# Nanobody variants against a DUF371 domain-containing protein

Target, a DUF371 domain-containing protein from Nitrososphaerota: MLTEEIQFCGHKNIRSLHTRTIEITKDPNLTLNGDCIIGVSATKSCSDLTSAMKNKIRRNRSIVEIDLIVEPFSIKIHGIGNDNLLLTHLHDIVLRKSNFICDRTLCLSCNVSAIQIPRKMIDLLKDPSKQGLLVIGVE

Starting nanobody, numbered sequentially along the chain: EVQLVESGGGLVQPGGSLTLSCAASGFTIGLFEVAWYRQAPGKKRELVAFISTGGTAFYMDSVKGRFTISRDNAKNSVYLQMNSLRAEDTAVYYCAADNDRLDLESWGQGTLVTVSS

All structures and mutation effects described here are inferred from computational predictions, not measured.

Design 1. R101W+L104D ranks far worse than the starting nanobody, which remains the working design. In the CDR3 loop, Arg101 forms a salt bridge with target Glu23, and the backbone of binder Leu104 hydrogen-bonds to target Arg20. Tryptophan cannot keep that salt bridge, but the variant has no reliable modelled complex, so the cause is uncertain.

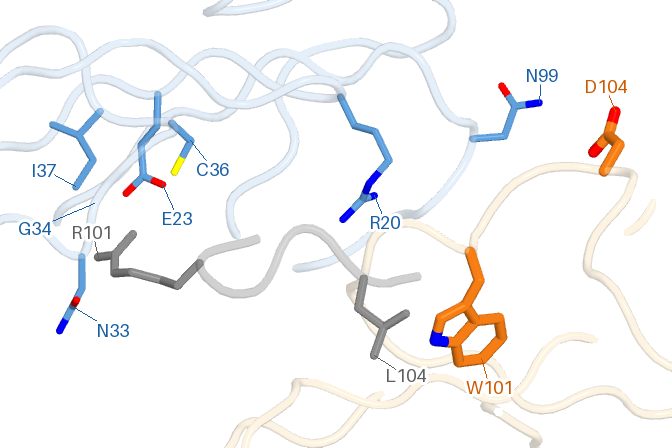
R101W+L104D is overlaid on the earlier pose near target Arg20 and Glu23, with old side chains gray, new ones orange and target residues blue. Here and below, any dashes link polar atoms that lie close in one sampled model; a bond that most other predictions lack is treated as absent in the text.

Design 2. A35D+R101N is predicted to be strongly deleterious. Binder Ala35, in CDR1, lies just within reach of target Phe100 and Ile101. Aspartate would bring a charge to these nonpolar residues, while asparagine gives up the ion pair with target Glu23. Either could matter, as the variant cannot be placed with confidence.

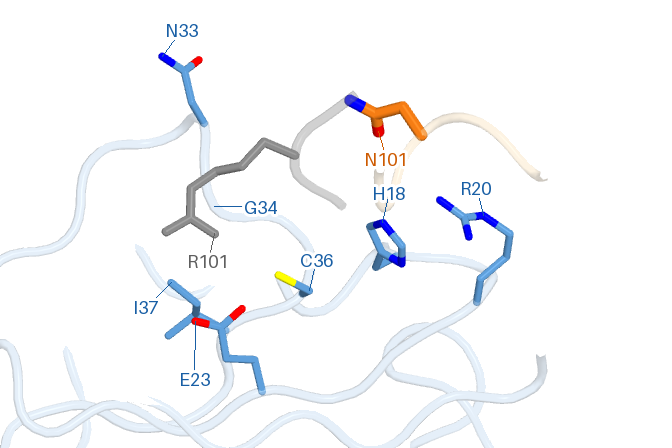
R101N is overlaid on the earlier pose near target His18 and Glu23.

Design 3. D98W+D100Y scores far below the working design. Both CDR3 aspartates pair with target arginines, Asp98 with Arg20 and Arg96, and Asp100 with Arg96 and Arg104. No dependable pose emerges; two aromatic rings may crowd this basic patch while leaving its charge unmatched.

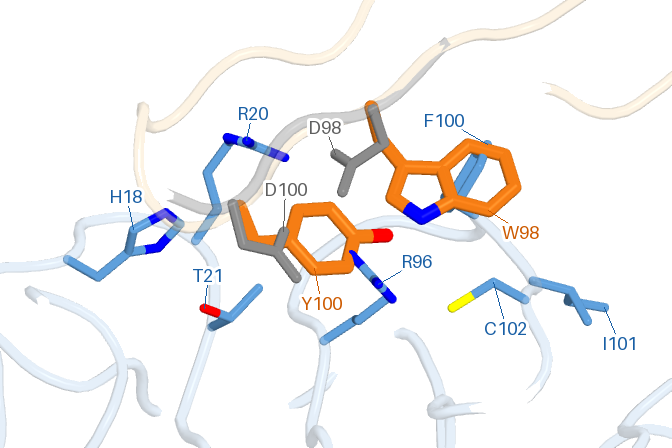
D98W+D100Y is superimposed on the earlier pose beside target Arg20, Arg96 and Phe100.

Design 4. D100P+D103E ranks worse. Binder Asp100 makes a backbone hydrogen bond to target His18, and binder Asp103 engages target His18, Thr19 and Arg20. Proline could distort the loop, and the longer glutamate could misalign these polar contacts, although the new geometry is uncertain.

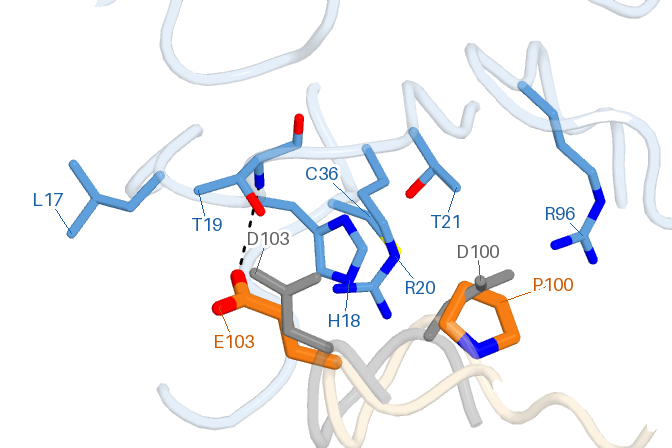
D100P+D103E is shown with target His18, Thr19 and Arg20.

Design 5. N99W+R101Q is predicted to be neutral and is not kept. Binder Asn99 only grazes target Arg20, and its replacement finds no consistent partner. Binder Gln101 loses the salt bridge to target Glu23 and merely brushes His18, while binder Asp98 switches from target Arg20 to Arg104. The Glu23 pairing thus looks dispensable, which casts suspicion on L104D and A35D in designs 1 and 2.

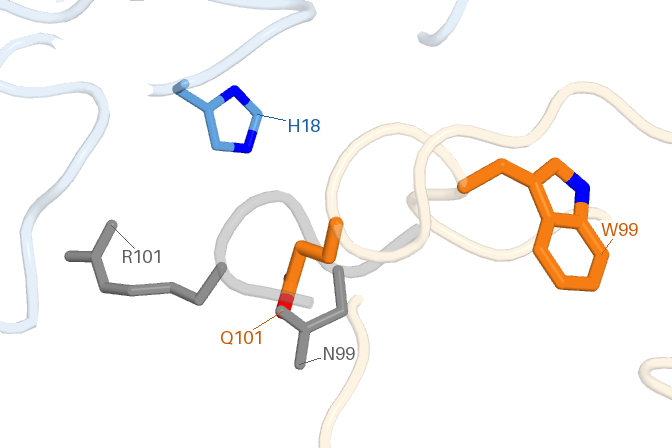
N99W+R101Q is shown near target His18, with the earlier binder overlaid on the new pose.

Design 6. E33D+D100L scores far above the working design and replaces it. Binder Asp100 pairs with two arginines but also sits near the like-charged target Glu23. Leucine gives up those salt bridges, keeps the backbone bond to target His18 and packs against Thr21 and Cys36, suggesting that this site suits a nonpolar group. In CDR1, the shorter Asp33 loses contact with target Cys102 but retains Phe100 and the salt bridge to Arg104. The contributions of the two mutations cannot be separated.

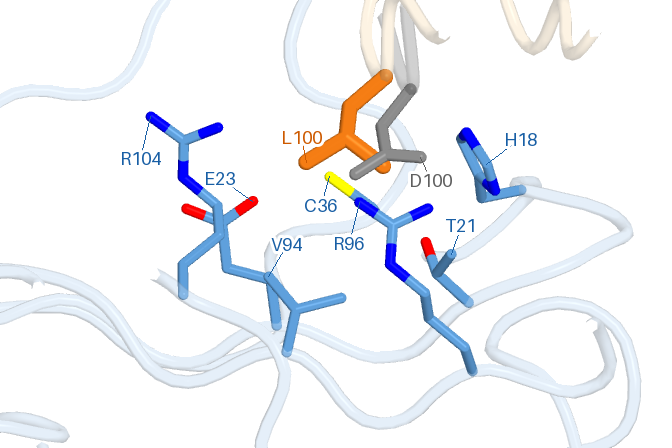
D100L is shown among target His18, Thr21, Glu23 and Cys36.

Design 7. F58Q+L102V is predicted to be strongly beneficial, and both mutations are carried forward. In CDR2, Phe58 rests against target Leu86; glutamine preserves that contact and adds packing and a hydrogen bond with target Thr88. Binder position 102 has no persistent contact as either leucine or valine. The amide pairing with threonine is the more visible explanation, although valine could affect the shape of CDR3.

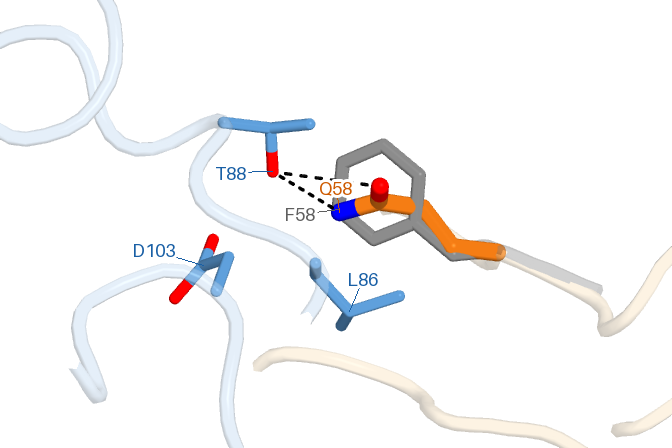
F58Q is shown with target Leu86, Thr88 and Asp103.

Design 8. L100I+L104I is predicted to be tolerated, without a gain, and is not adopted. Binder Ile100 keeps the leucine's contacts and also packs against target His18, Val94 and Arg96. Binder position 104 loses its now marginal contact with target Arg20, and binder Asp103 loses its bond to the backbone of target Thr19. Either aliphatic residue appears to fit at position 100.

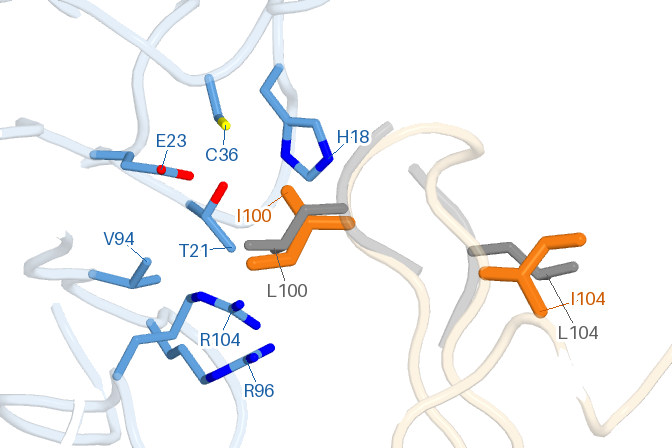
L100I+L104I is shown with target Thr21, Cys36, Val94 and Arg96.

Design 9. F50K+D98Y ranks far worse than the working design. Phe50, in CDR2, lies against target Leu86, Cys102 and Asp103, and lysine would replace its flat nonpolar face with a flexible, charged chain. Tyrosine would add bulk where binder Asp98 meets target Arg20 and Arg96. Without a trustworthy pose, both explanations remain open.

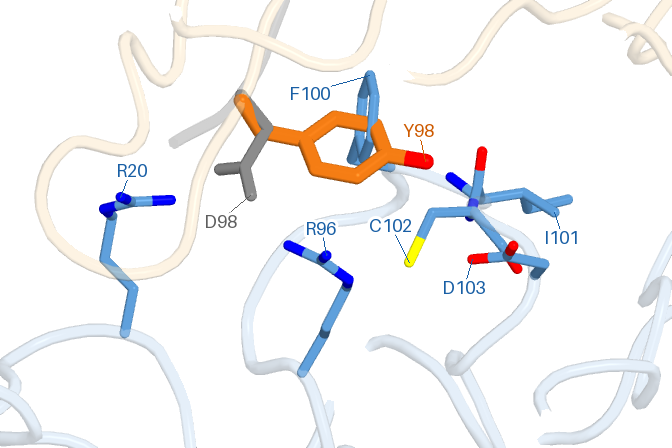
D98Y is overlaid on the earlier pose near target Arg20, Arg96 and Phe100.

Design 10. D33P+D98G is predicted to be severely damaging. The mutations remove the carboxylates that pair with target Arg104, Arg20 and Arg96, and both original side chains also lie against target Phe100. Proline may additionally strain the CDR1 backbone. The prediction does not settle on a binding mode.

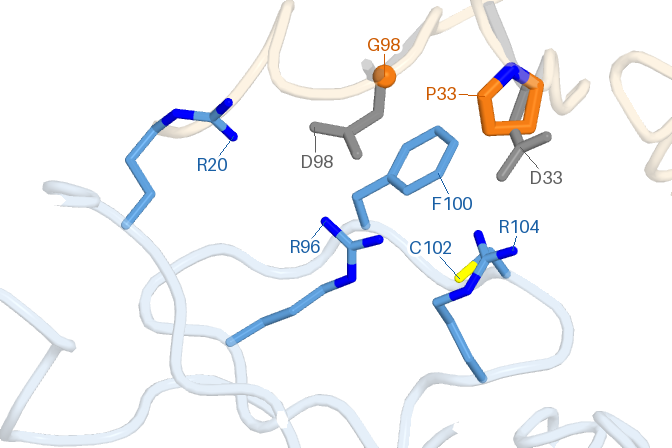
D33P+D98G is superimposed on the earlier pose beside target Arg20, Phe100 and Arg104.

Design 11. A35S+D98G scores level with the working design, which stays unchanged. Binder Ser35 gains a hydrogen bond to the backbone of target Ile101, while binder Gly98 forfeits the aspartate's salt bridges and scarcely reaches target Phe100. Since glycine is tolerated here, D33P is the likelier problem in design 10, unless the serine is offsetting a real loss.

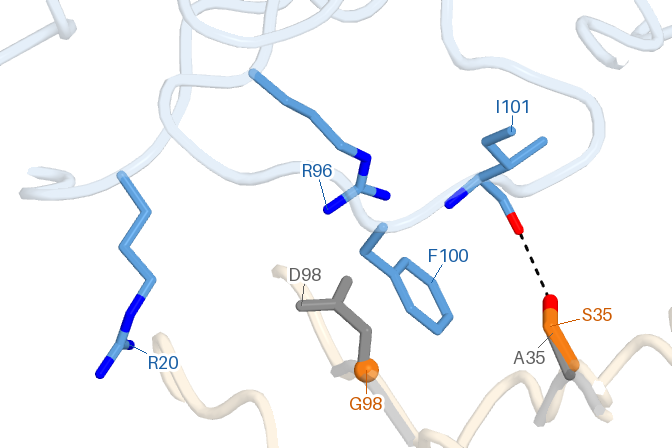
A35S+D98G is shown with target Arg20, Arg96, Phe100 and Ile101.

Design 12. A96I+L104D scores far below the working design. Binder Ala96 sits directly against target Phe100, where a branched side chain may not fit. The complex cannot be modelled reliably, and L104D also occurs in design 1, so the loss cannot be assigned to isoleucine alone.

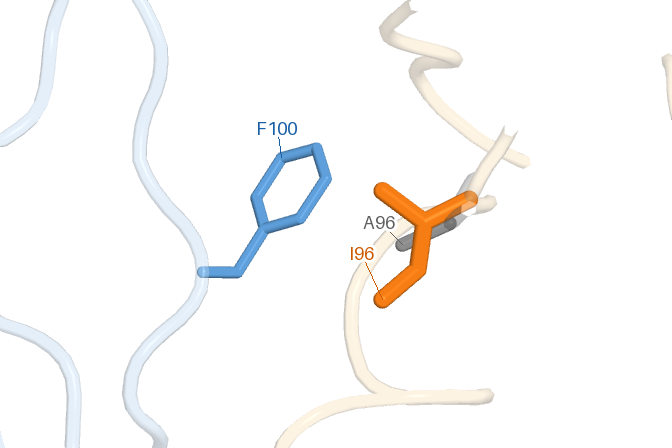
A96I is shown beside target Phe100.

Design 13. D33W+A97I is predicted to be highly deleterious. Tryptophan removes the salt bridge from binder Asp33 to target Arg104, and both mutations add bulk near target Phe100, which binder Ala97 only skims. Crowding is plausible, but no reliable structure supports it.

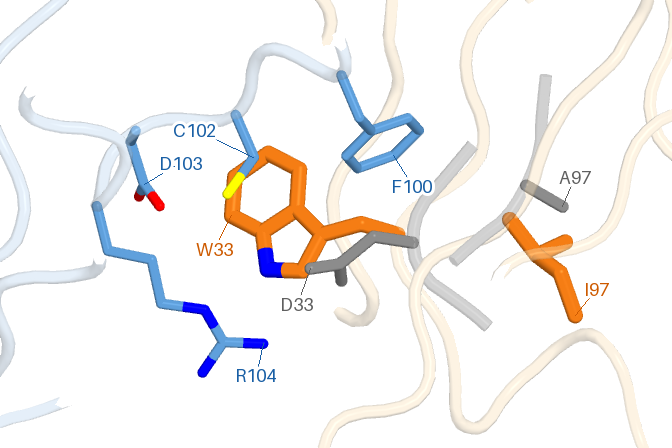
D33W+A97I is shown with target Phe100, Cys102 and Arg104.

Design 14. Q58F+D103N ranks worse. Restoring binder Phe58 keeps the contact with target Leu86 but loses Thr88. Binder Asn103 hydrogen-bonds to target His18, Thr19 and Arg20 but, being neutral, cannot form the aspartate's salt bridge with Arg20. The result is consistent with a benefit from binder Gln58, though the lost charge may contribute.

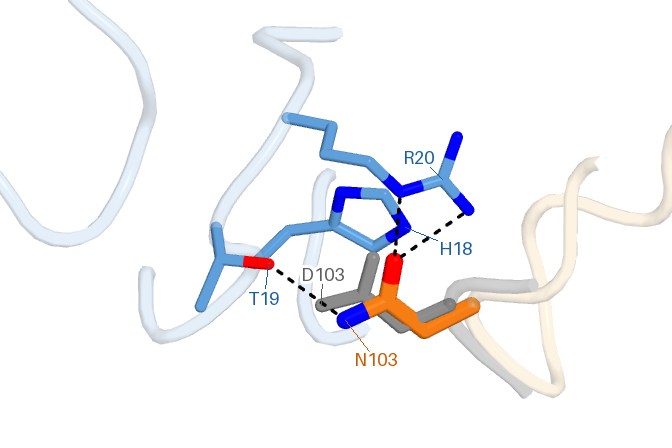
D103N is shown with target His18, Thr19 and Arg20.

Design 15. A96D+L104A is predicted to be very damaging. Aspartate in place of binder Ala96 would press a charge against the ring of target Phe100. Binder Leu104 has little contact with target Arg20, so any cost of shortening it may arise within the nanobody. The variant's placement is too uncertain to distinguish these effects.

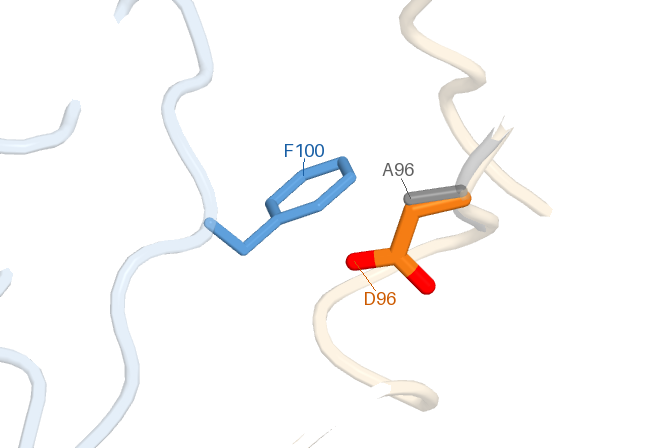
A96D is overlaid on the earlier pose beside target Phe100.

Design 16. D33A+D103T scores far below the working design. Binder Ala33 loses the salt bridge to target Arg104 and most of the contact with Phe100. Binder Thr103 loses the interactions with target His18 and Thr19 and only grazes Arg20, which also stops pairing with binder Asp98. Weakening both polar anchors together probably explains the drop.

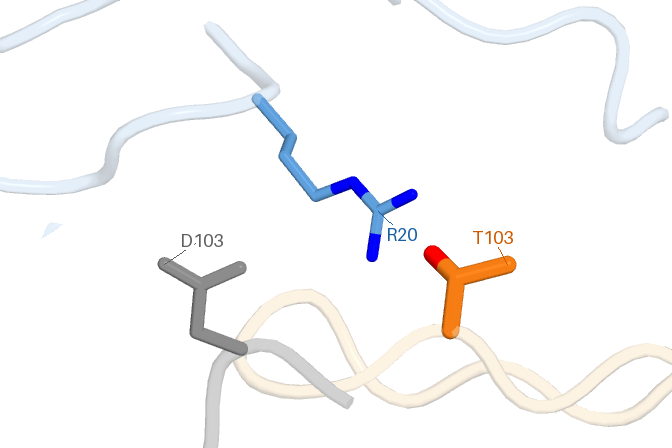
D103T is shown near target Arg20, with the earlier binder overlaid on the new pose.

Design 7 is the best overall. It carries E33D+F58Q+D100L+L102V, ranks far better than the starting nanobody and has a confidently predicted interface.

Final sequence: EVQLVESGGGLVQPGGSLTLSCAASGFTIGLFDVAWYRQAPGKKRELVAFISTGGTAQYMDSVKGRFTISRDNAKNSVYLQMNSLRAEDTAVYYCAADNLRVDLESWGQGTLVTVSS

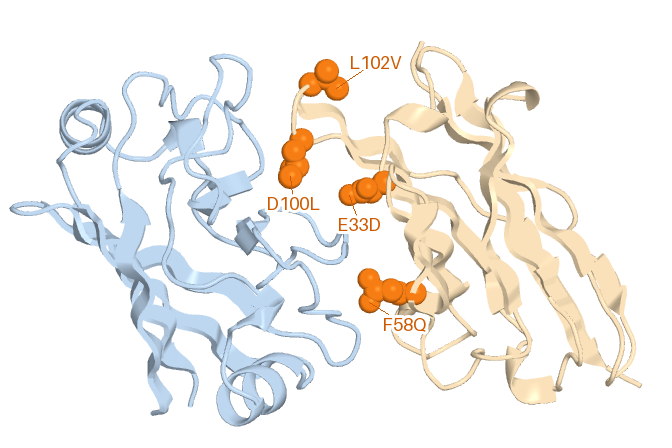
The final complex is shown with the target pale blue, the binder pale orange and side chains that differ from the start as orange spheres.

The predictions favor a binder that fits closely around target Phe100 and meets the nearby arginines with short acidic side chains. Binder Ala96 and Trp107 pack against that ring, while binder Asp33 and Asp103 pair with target Arg104 and Arg20, respectively. Binder position 100 suits leucine or isoleucine against target Thr21 and Cys36. In CDR2, Phe50 covers target Leu86 and Cys102, and Gln58 offers a hydrogen bond to target Thr88. Framework residues Tyr37 and Leu47, never varied, add contacts with target Ile101 and Asn84.

Not every salt bridge appears necessary, since those of binder Asp98 and Arg101 are each lost in a neutral design. Because mutations come in pairs, the features to avoid are inferences: bulk at binder positions 33 and 96 to 98, negative charge at 35, 96 or 104, proline at 33 or 100, and loss of the carboxylates at 33 and 103.